Our target was the DNA polymerase III epsilon subunit from Heliobacteriaceae.

Target sequence: MDFVAIDFETANSYRNSACAVGITIVKNGQIEASHAWLIRPPKLYFQFTFIHGITIDDVRHQPTFGDLWPTLLPYLQGQILAAHNVSFDKSVLAATLAYYQLPPLAASWLCTVELSRKAWPDLHNHKLNTVAEYLGVNLNHHEARSDSIAAAQIVLHAGRQSKSITIQDIIAKHDLTRYLMNYPEIS

Starting nanobody, numbered sequentially along the chain: QVQLVESGGGLVQAGGSLRLSCAASGSLDDYYLIGWYRQAPGKQRELVAVITHDGSLYYADSVEGRSTISSDNAKNTVYLQLSSLKPEDTAVYYCNAVPFDGLDPEEPAEYWGQGTQVTVSS

Backbone model:
Amino acid sequence: MDFVAIDFETANSYRNSACAVGITIVKNGQIEASHAWLIRPPKLYFQFTFIHGITIDDVRHQPTFGDLWPTLLPYLQGQILAAHNVSFDKSVLAATLAYYQLPPLAASWLCTVELSRKAWPDLHNHKLNTVAEYLGVNLNHHEARSDSIAAAQIVLHAGRQSKSITIQDIIAKHDLTRYLMNYPEIS
Amino acid sequence: QVQLVESGGGLVQAGGSLRLSCAASGSLDDYYLIGWYRQAPGKQRELVAVITHDGSLYYADSVEGRSTISSDNAKNTVYLQLSSLKPEDTAVYYCNAVPFDGLDPEEPAEYWGQGTQVTVSS
């Protein structure tokens, strides 16, 4: 079971405003590594500091997403990407790549919100903190590395519970083929 | 498109309480964040309270201990309960939401209601 969980934090409501990214790399059903980077967004306009604690001063001298992409691409290329609500992270990735005139990333996405709804339907809701608490996963709220670890753990727990060996097994056993086909490739 | 409809504003005496409602289109699970801002005459719009996608609650310092944000997923509604109201709380209160699905990268992916007036008399 191989995949990469990804989480973005955004400075403002523009989708190209990524100011942090976290990734968690899973190989052979185990977390191999986890990384996080701060990112200088296109505009130093921050609406969401109260959520994630990231300020203009934190990112003023950081690389842009365009600068970071050669470091990120080797981790993501050819991988299945997992995110807690794929629509958000997929749109952020697509928008920031487009802003820096970078080629789209061809990737398959697994939504951990939809997976957790199928795996644990009796939970009150399927927000990241609710699912993480249920699974006994530590979560440092709105920290991109920690959030990516939690998304990876959701996939791993669902895989163990369903006795799945591959991501394709998880998709099949949780009836997620419809949702995966409804997500176009990232351009 | 996201639609947000506020209600529950009005005139209240200092020390009183008020509950604001924001009815959102679609499921509340479709939002990265949803919550409340306010704008007093001649001031900038400021945060009041927000529920984020991971379930965290955020309150501005000016209302901490005097406000509660909550949601009813069955009604797709977010509530702001204000208590121990002060004349300084007089403002137009706006519902704000950022959905997960941002279709146009050239536009901000955020939506605002029309606002509801809260007036606190001494």

Everything here, structures and outcomes alike, was computed rather than measured, so experiments could well tell a different story.

The first step put two mutations into CDR3, p.Pro108Ile/p.Glu110Asp. Probably, the pair left the binder binding the target far less tightly than the starting design, which stayed our reference. The binder's Pro108 had packed on the target's Tyr14, and Ile108 still did. Glu110 had packed on Ser13 of the target and hydrogen-bonded to Gln47; Asp110 kept only the packing. Next door, Ala109 lost its backbone-to-backbone hydrogen bond with Ser13. Asp is shorter than Glu, so it may simply not have reached Gln47, but the two mutations were never separated.

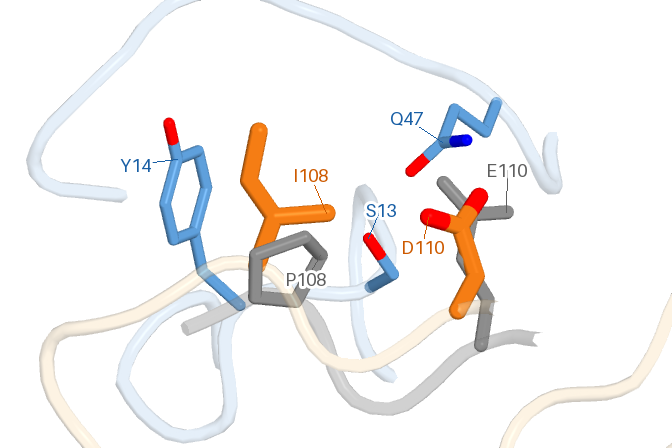
Close-up of p.Pro108Ile/p.Glu110Asp, with the old side chains in gray, the new ones in orange and target residues Ser13, Tyr14 and Gln47 in blue. These views use one predicted model apiece and draw its polar contacts as dashes; the text goes by what most predictions agree on, which may be fewer bonds.

The second step joined CDR1 and CDR3: p.Tyr32Asp/p.Pro108Glu. We assessed the pair, and the binder was predicted to underperform the reference by a wide margin, so the starting design stayed. In it, Tyr32 packed on the target's Phe88 and Pro108 on Tyr14. The double mutant gave no binding pose we could trust, so there are no new contacts to read. A likely factor is that Asp, small and charged, is a poor stand-in for an aromatic ring against Phe88.

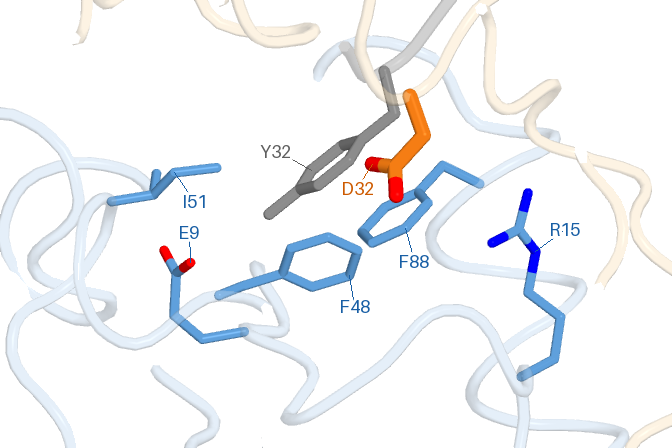
Close-up of p.Tyr32Asp with target residues Glu9, Arg15, Phe48, Ile51 and Phe88.

Then came two tryptophans, p.Tyr58Trp in CDR2 and p.Phe100Trp in CDR3. Per the model, p.Tyr58Trp/p.Phe100Trp probably impaired recognition of the target severely, and the reference did not change. Tyr58 had packed on the target's Phe50 and Ile51, with side-chain hydrogen bonds to the backbone of Ile51 and to His142. Trp58 kept only Phe50. Trp100 held everything Phe100 had: packing on Asn85 and Phe88, and a backbone hydrogen bond to Arg15. The binder's Pro105 also lost its packing on Ala95. Perhaps Trp was too bulky at 58, though the pair leaves that open.

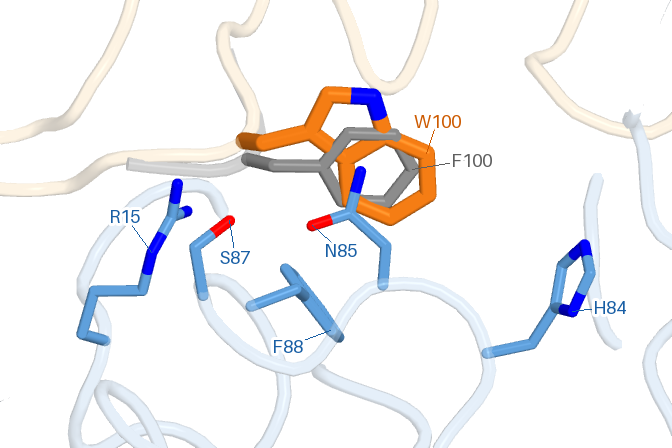
Close-up of p.Phe100Trp with target residues Arg15, His84, Asn85, Ser87 and Phe88.

The fourth step was a single CDR3 mutation, p.Gly102Arg. Probably, it left the binder binding the target less tightly, and the reference stood. Gly102 had only grazed the target's Arg15 and Ser91; Arg102 only grazed Arg15 and Ile186. Elsewhere, the binder's Asp54 gained a hydrogen bond to His141, while Pro105 lost its packing on Ala95. One plausible cost is a second positive charge placed near the target's Arg15.

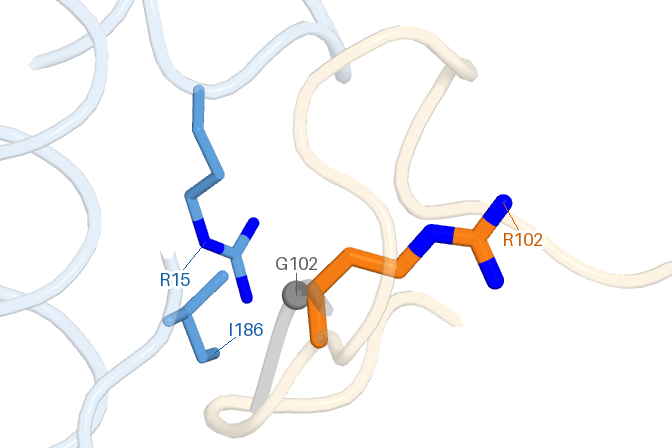
Close-up of p.Gly102Arg with target residues Arg15 and Ile186.

Next, CDR1 and CDR2 changed together: p.Tyr32Leu/p.Tyr58Arg. We assessed the pair, and the binder was predicted to underperform the reference, still the starting design. Leu32 kept the packing on Phe88. Arg58 kept Phe50 but gave up Ile51 and both of Tyr58's hydrogen bonds. A charged Arg probably suits the greasy surface of Phe50 and Ile51 less well than a Tyr, but this step alone could not assign the blame.

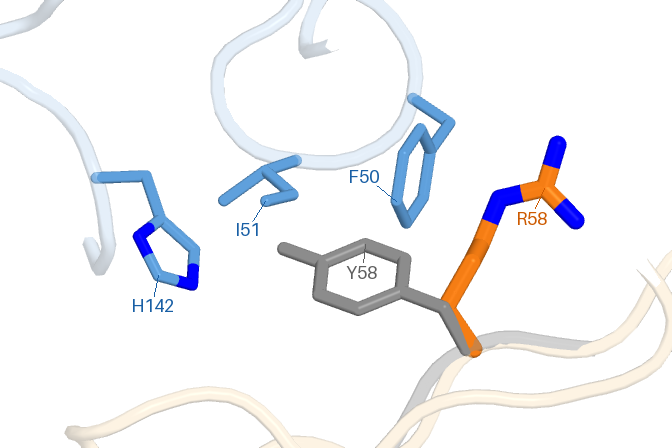
Close-up of p.Tyr58Arg with target residues Phe50, Ile51 and His142.

The sixth step was p.Pro105Phe, in CDR3. Per the model, it probably enhanced recognition of the target, and the mutant became the new reference. Pro105 had packed on the target's Ala95, in a helix; Phe105 packed on both Ala94 and Ala95. A larger, aromatic side chain can cover more of that small, nonpolar surface, which is our best guess at the gain. Here one mutation stood alone, so the effect is its own.

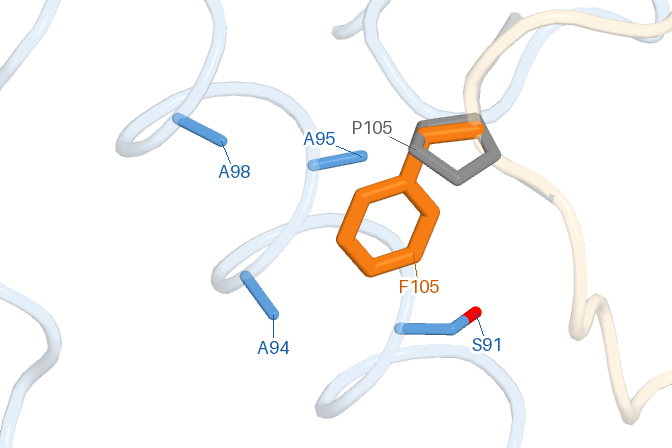
Close-up of p.Pro105Phe with target residues Ser91, Ala94, Ala95 and Ala98.

With Phe105 in place, we moved to p.Asp54Glu/p.Pro108Leu, in CDR2 and CDR3. Probably, the pair left the binder binding the target far less tightly, so the Phe105 design remained the reference. Asp54 had made a backbone hydrogen bond to Asn129. Glu54 kept that, added a backbone-to-backbone one and packed on Leu128, yet it also sat close to the target's Asp7, Glu9 and Asp147. Leu108 merely brushed Ser13 and Tyr14, where Pro108 had packed on both. Repulsion between negative charges may have contributed, but the mutations came as a pair.

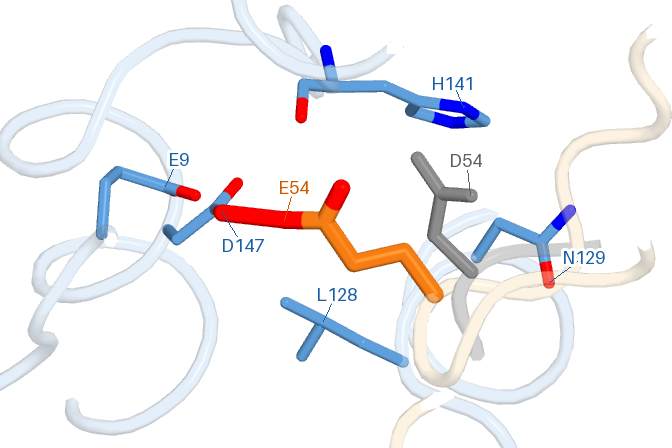
Close-up of p.Asp54Glu with target residues Glu9, Leu128, Asn129, His141 and Asp147.

Now p.Tyr32Leu returned, this time alone. We assessed it, and the binder was predicted to perform about like the reference, which we kept. In this reference Tyr32 packed on Phe48 and Phe88; Leu32 held only Phe88. Two CDR2 hydrogen bonds also vanished, Ser56 to His141 and Tyr58 to the backbone of Ile51. The contacts don't say why those losses cost so little, though Leu is at least nonpolar, as Phe88 is. The result also makes Arg58 the likelier culprit in the fifth step, with the caveat that the background had changed.

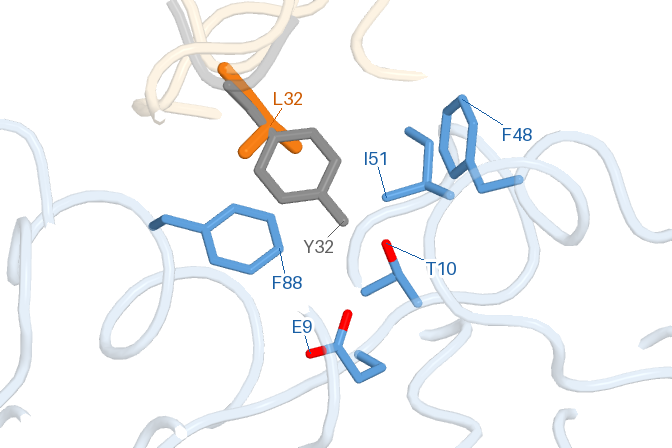
Close-up of p.Tyr32Leu with target residues Glu9, Thr10, Phe48, Ile51 and Phe88.

The ninth step was p.Tyr32His/p.Pro108Arg. Per the model, the pair probably impaired recognition of the target badly, and the reference held. What stood to be lost was Tyr32's packing on Phe48 and Phe88, and Pro108's on Ser13 and Tyr14. The modelled pose was again too uncertain to interpret. His is more polar than Tyr or Leu, which may suit the two phenylalanines less, but Arg108 could equally be responsible.

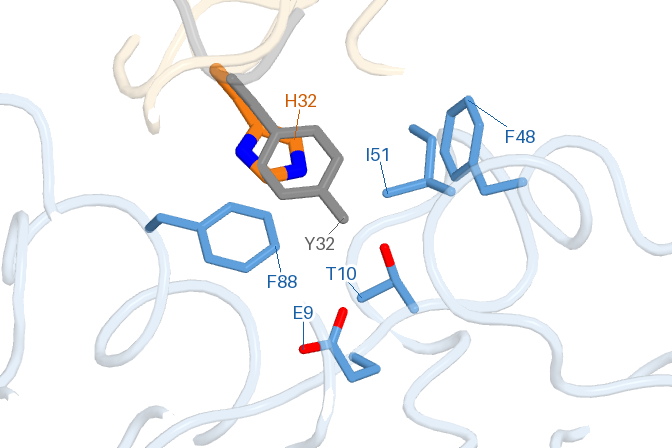
Close-up of p.Tyr32His with target residues Glu9, Thr10, Phe48, Ile51 and Phe88.

Back in CDR3, we took p.Gly102Pro. Probably, it left the binder binding the target less tightly, and the Phe105 design stayed the reference. Pro102 actually gained packing on the target's Arg15, which Gly102 had only grazed. Meanwhile Phe105 lost Ala94 and Pro108 lost Ser13. Proline is rigid where glycine is flexible, so the loop may have shifted at its neighbors' expense.

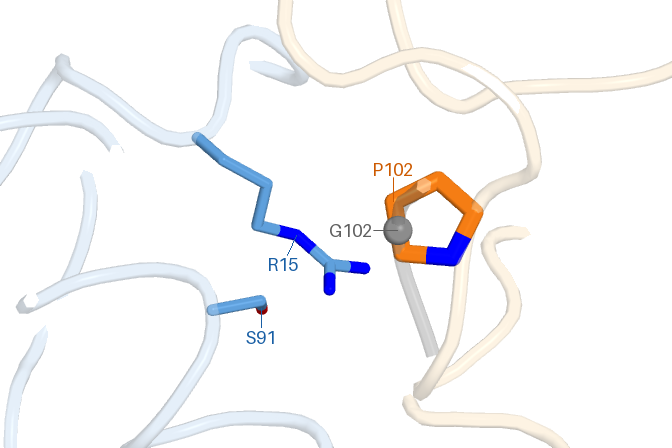
Close-up of p.Gly102Pro with target residues Arg15 and Ser91.

The eleventh step was another CDR3 pair, p.Phe100Leu/p.Glu107Lys. We assessed it, and the binder was predicted to outperform the reference, so both mutations were carried forward. Leu100 kept the packing on Asn85 and Phe88 and the backbone hydrogen bond to Arg15, but not a backbone-to-backbone one with Phe88. Residue 107 only skimmed Tyr14, before and after. Phe105 added packing on Ala98. These contacts don't clearly explain the gain, nor which mutation earned it.

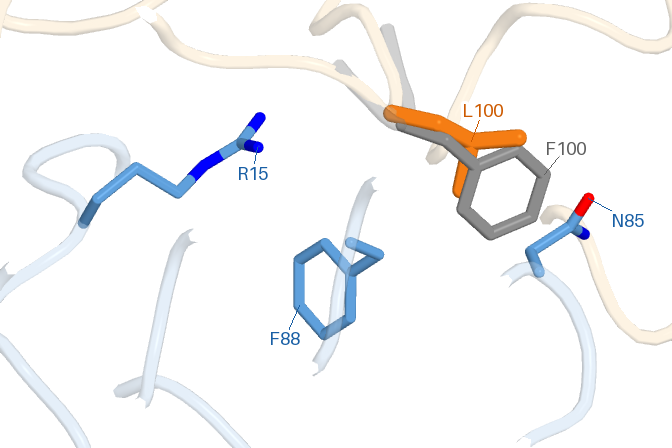
Close-up of p.Phe100Leu with target residues Arg15, Asn85 and Phe88.

On that new reference we placed p.Val50Arg/p.Pro108Thr. Per the model, the pair probably impaired recognition of the target severely, and the reference was unchanged. Val50, in CDR2, had packed on the target's Phe50, and Pro108 on Ser13 and Tyr14. No trustworthy pose came back for the mutant. Swapping a small nonpolar side chain for a long charged one against Phe50 is a plausible problem, but not an isolated one.

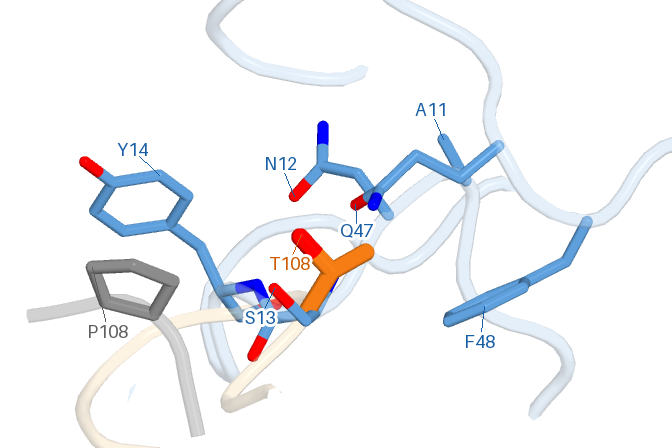
Close-up of p.Pro108Thr, the variant laid onto the earlier design's pose, with target residues Ala11, Asn12, Ser13, Tyr14, Gln47 and Phe48.

Next came two large aromatics in CDR3, p.Asp101Tyr/p.Pro108Trp. Probably, they left the binder binding the target far less tightly, and the reference stayed put. Tyr101 packed on the target's Ser87, which Asp101 had only grazed, and Trp108 still packed on Ser13 and Tyr14. But Ala109 lost its backbone hydrogen bond with Ser13, Glu110 lost its packing there, and Asp54 ended up near the target's Asp147. The added bulk may have pushed the neighbors out of place.

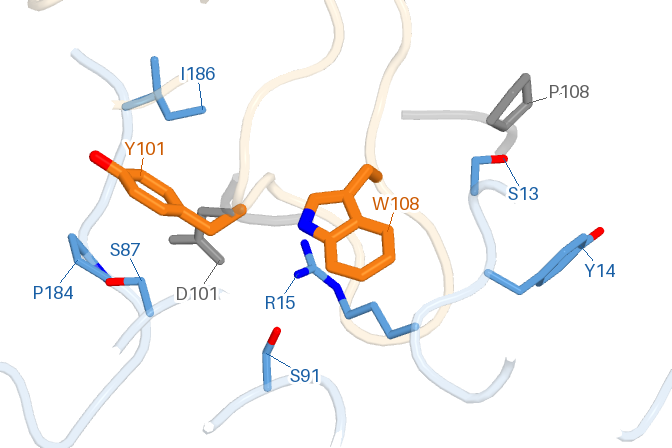
Close-up of p.Asp101Tyr/p.Pro108Trp, the old binder laid onto the new pose, with target residues Ser13, Tyr14, Arg15, Ser87, Ser91, Pro184 and Ile186.

The fourteenth step was p.Tyr58Phe/p.Gly102Ala. We assessed the pair, and the binder was predicted to outperform the reference, so it became the new one. Phe58 kept the packing on Phe50 and Ile51 but lost the hydrogen bond to Ile51's backbone. Ala102 packed on Arg15, and Glu110 gained a hydrogen bond to Ser13. Against that, Tyr32 lost Phe48, Leu100 lost Phe88 and Phe105 lost Ala98. Perhaps the ring at 58 matters more than its hydroxyl, though Ala102 may deserve the credit.

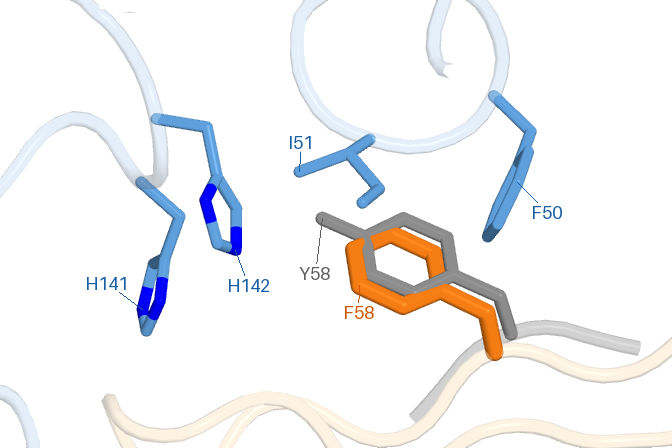
Close-up of p.Tyr58Phe with target residues Phe50, Ile51, His141 and His142.

Then p.Ala109Thr, also in CDR3. Per the model, it probably left recognition of the target intact, at about the reference's level, and it was not carried forward. Ala109 made a backbone-to-backbone hydrogen bond with Ser13, and so did Thr109. Since the backbone makes that contact, the side chain may matter little.

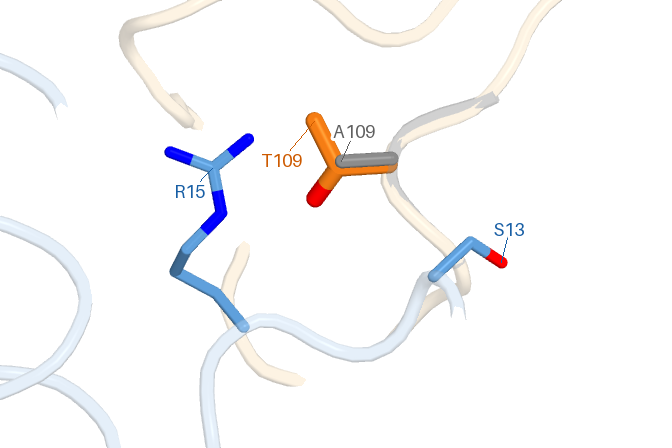
Close-up of p.Ala109Thr with target residues Ser13 and Arg15.

That left the design from the fourteenth step as the overall best, predicted to be far better than the start. It carried p.Tyr58Phe, p.Phe100Leu, p.Gly102Ala, p.Pro105Phe and p.Glu107Lys.

Best design: QVQLVESGGGLVQAGGSLRLSCAASGSLDDYYLIGWYRQAPGKQRELVAVITHDGSLFYADSVEGRSTISSDNAKNTVYLQLSSLKPEDTAVYYCNAVPLDALDFEKPAEYWGQGTQVTVSS

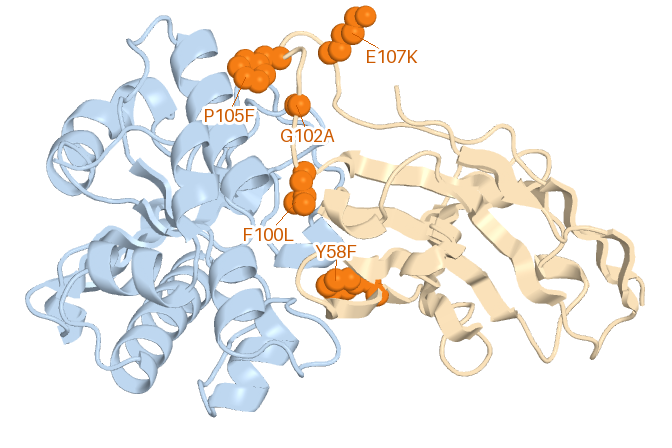
The whole final complex, with the target in pale blue, the binder in pale orange and the side chains that differ from the start as orange spheres.

So what does this target want from a binder? Its phenylalanines and Ile51 want nonpolar partners. In the best design Leu33 packed on Phe48, while Leu47, Val50 and Phe58 gathered on Phe50. At 58 the predictions favor an aromatic ring of Tyr or Phe size; Trp and Arg both appeared in losing pairs. At 32, Tyr or Leu served about equally against Phe88, while Asp and His appeared only in pairs that failed.

In CDR3, the clearest lesson is Phe105 over the helix alanines, because it was tested alone. Position 102 seems to want something small: Arg and Pro each fared worse alone, and Ala came in with a winning pair. Leu100 also arrived in a winning pair. Pro108 looks best left alone, since all six replacements sat in pairs that fared far worse, though none was tried by itself.

Among the polar contacts, keep Glu110 near Ser13 and Gln47, and Asp54 near Asn129; the lengthened or shortened acids came only in failing pairs. Asp29's salt bridge with the target's Arg117 was never varied, but opposite charges make it worth keeping. Avoid adding positive charge near Arg15, or pushing negative charge toward the target's acidic Asp7, Glu9 and Asp147.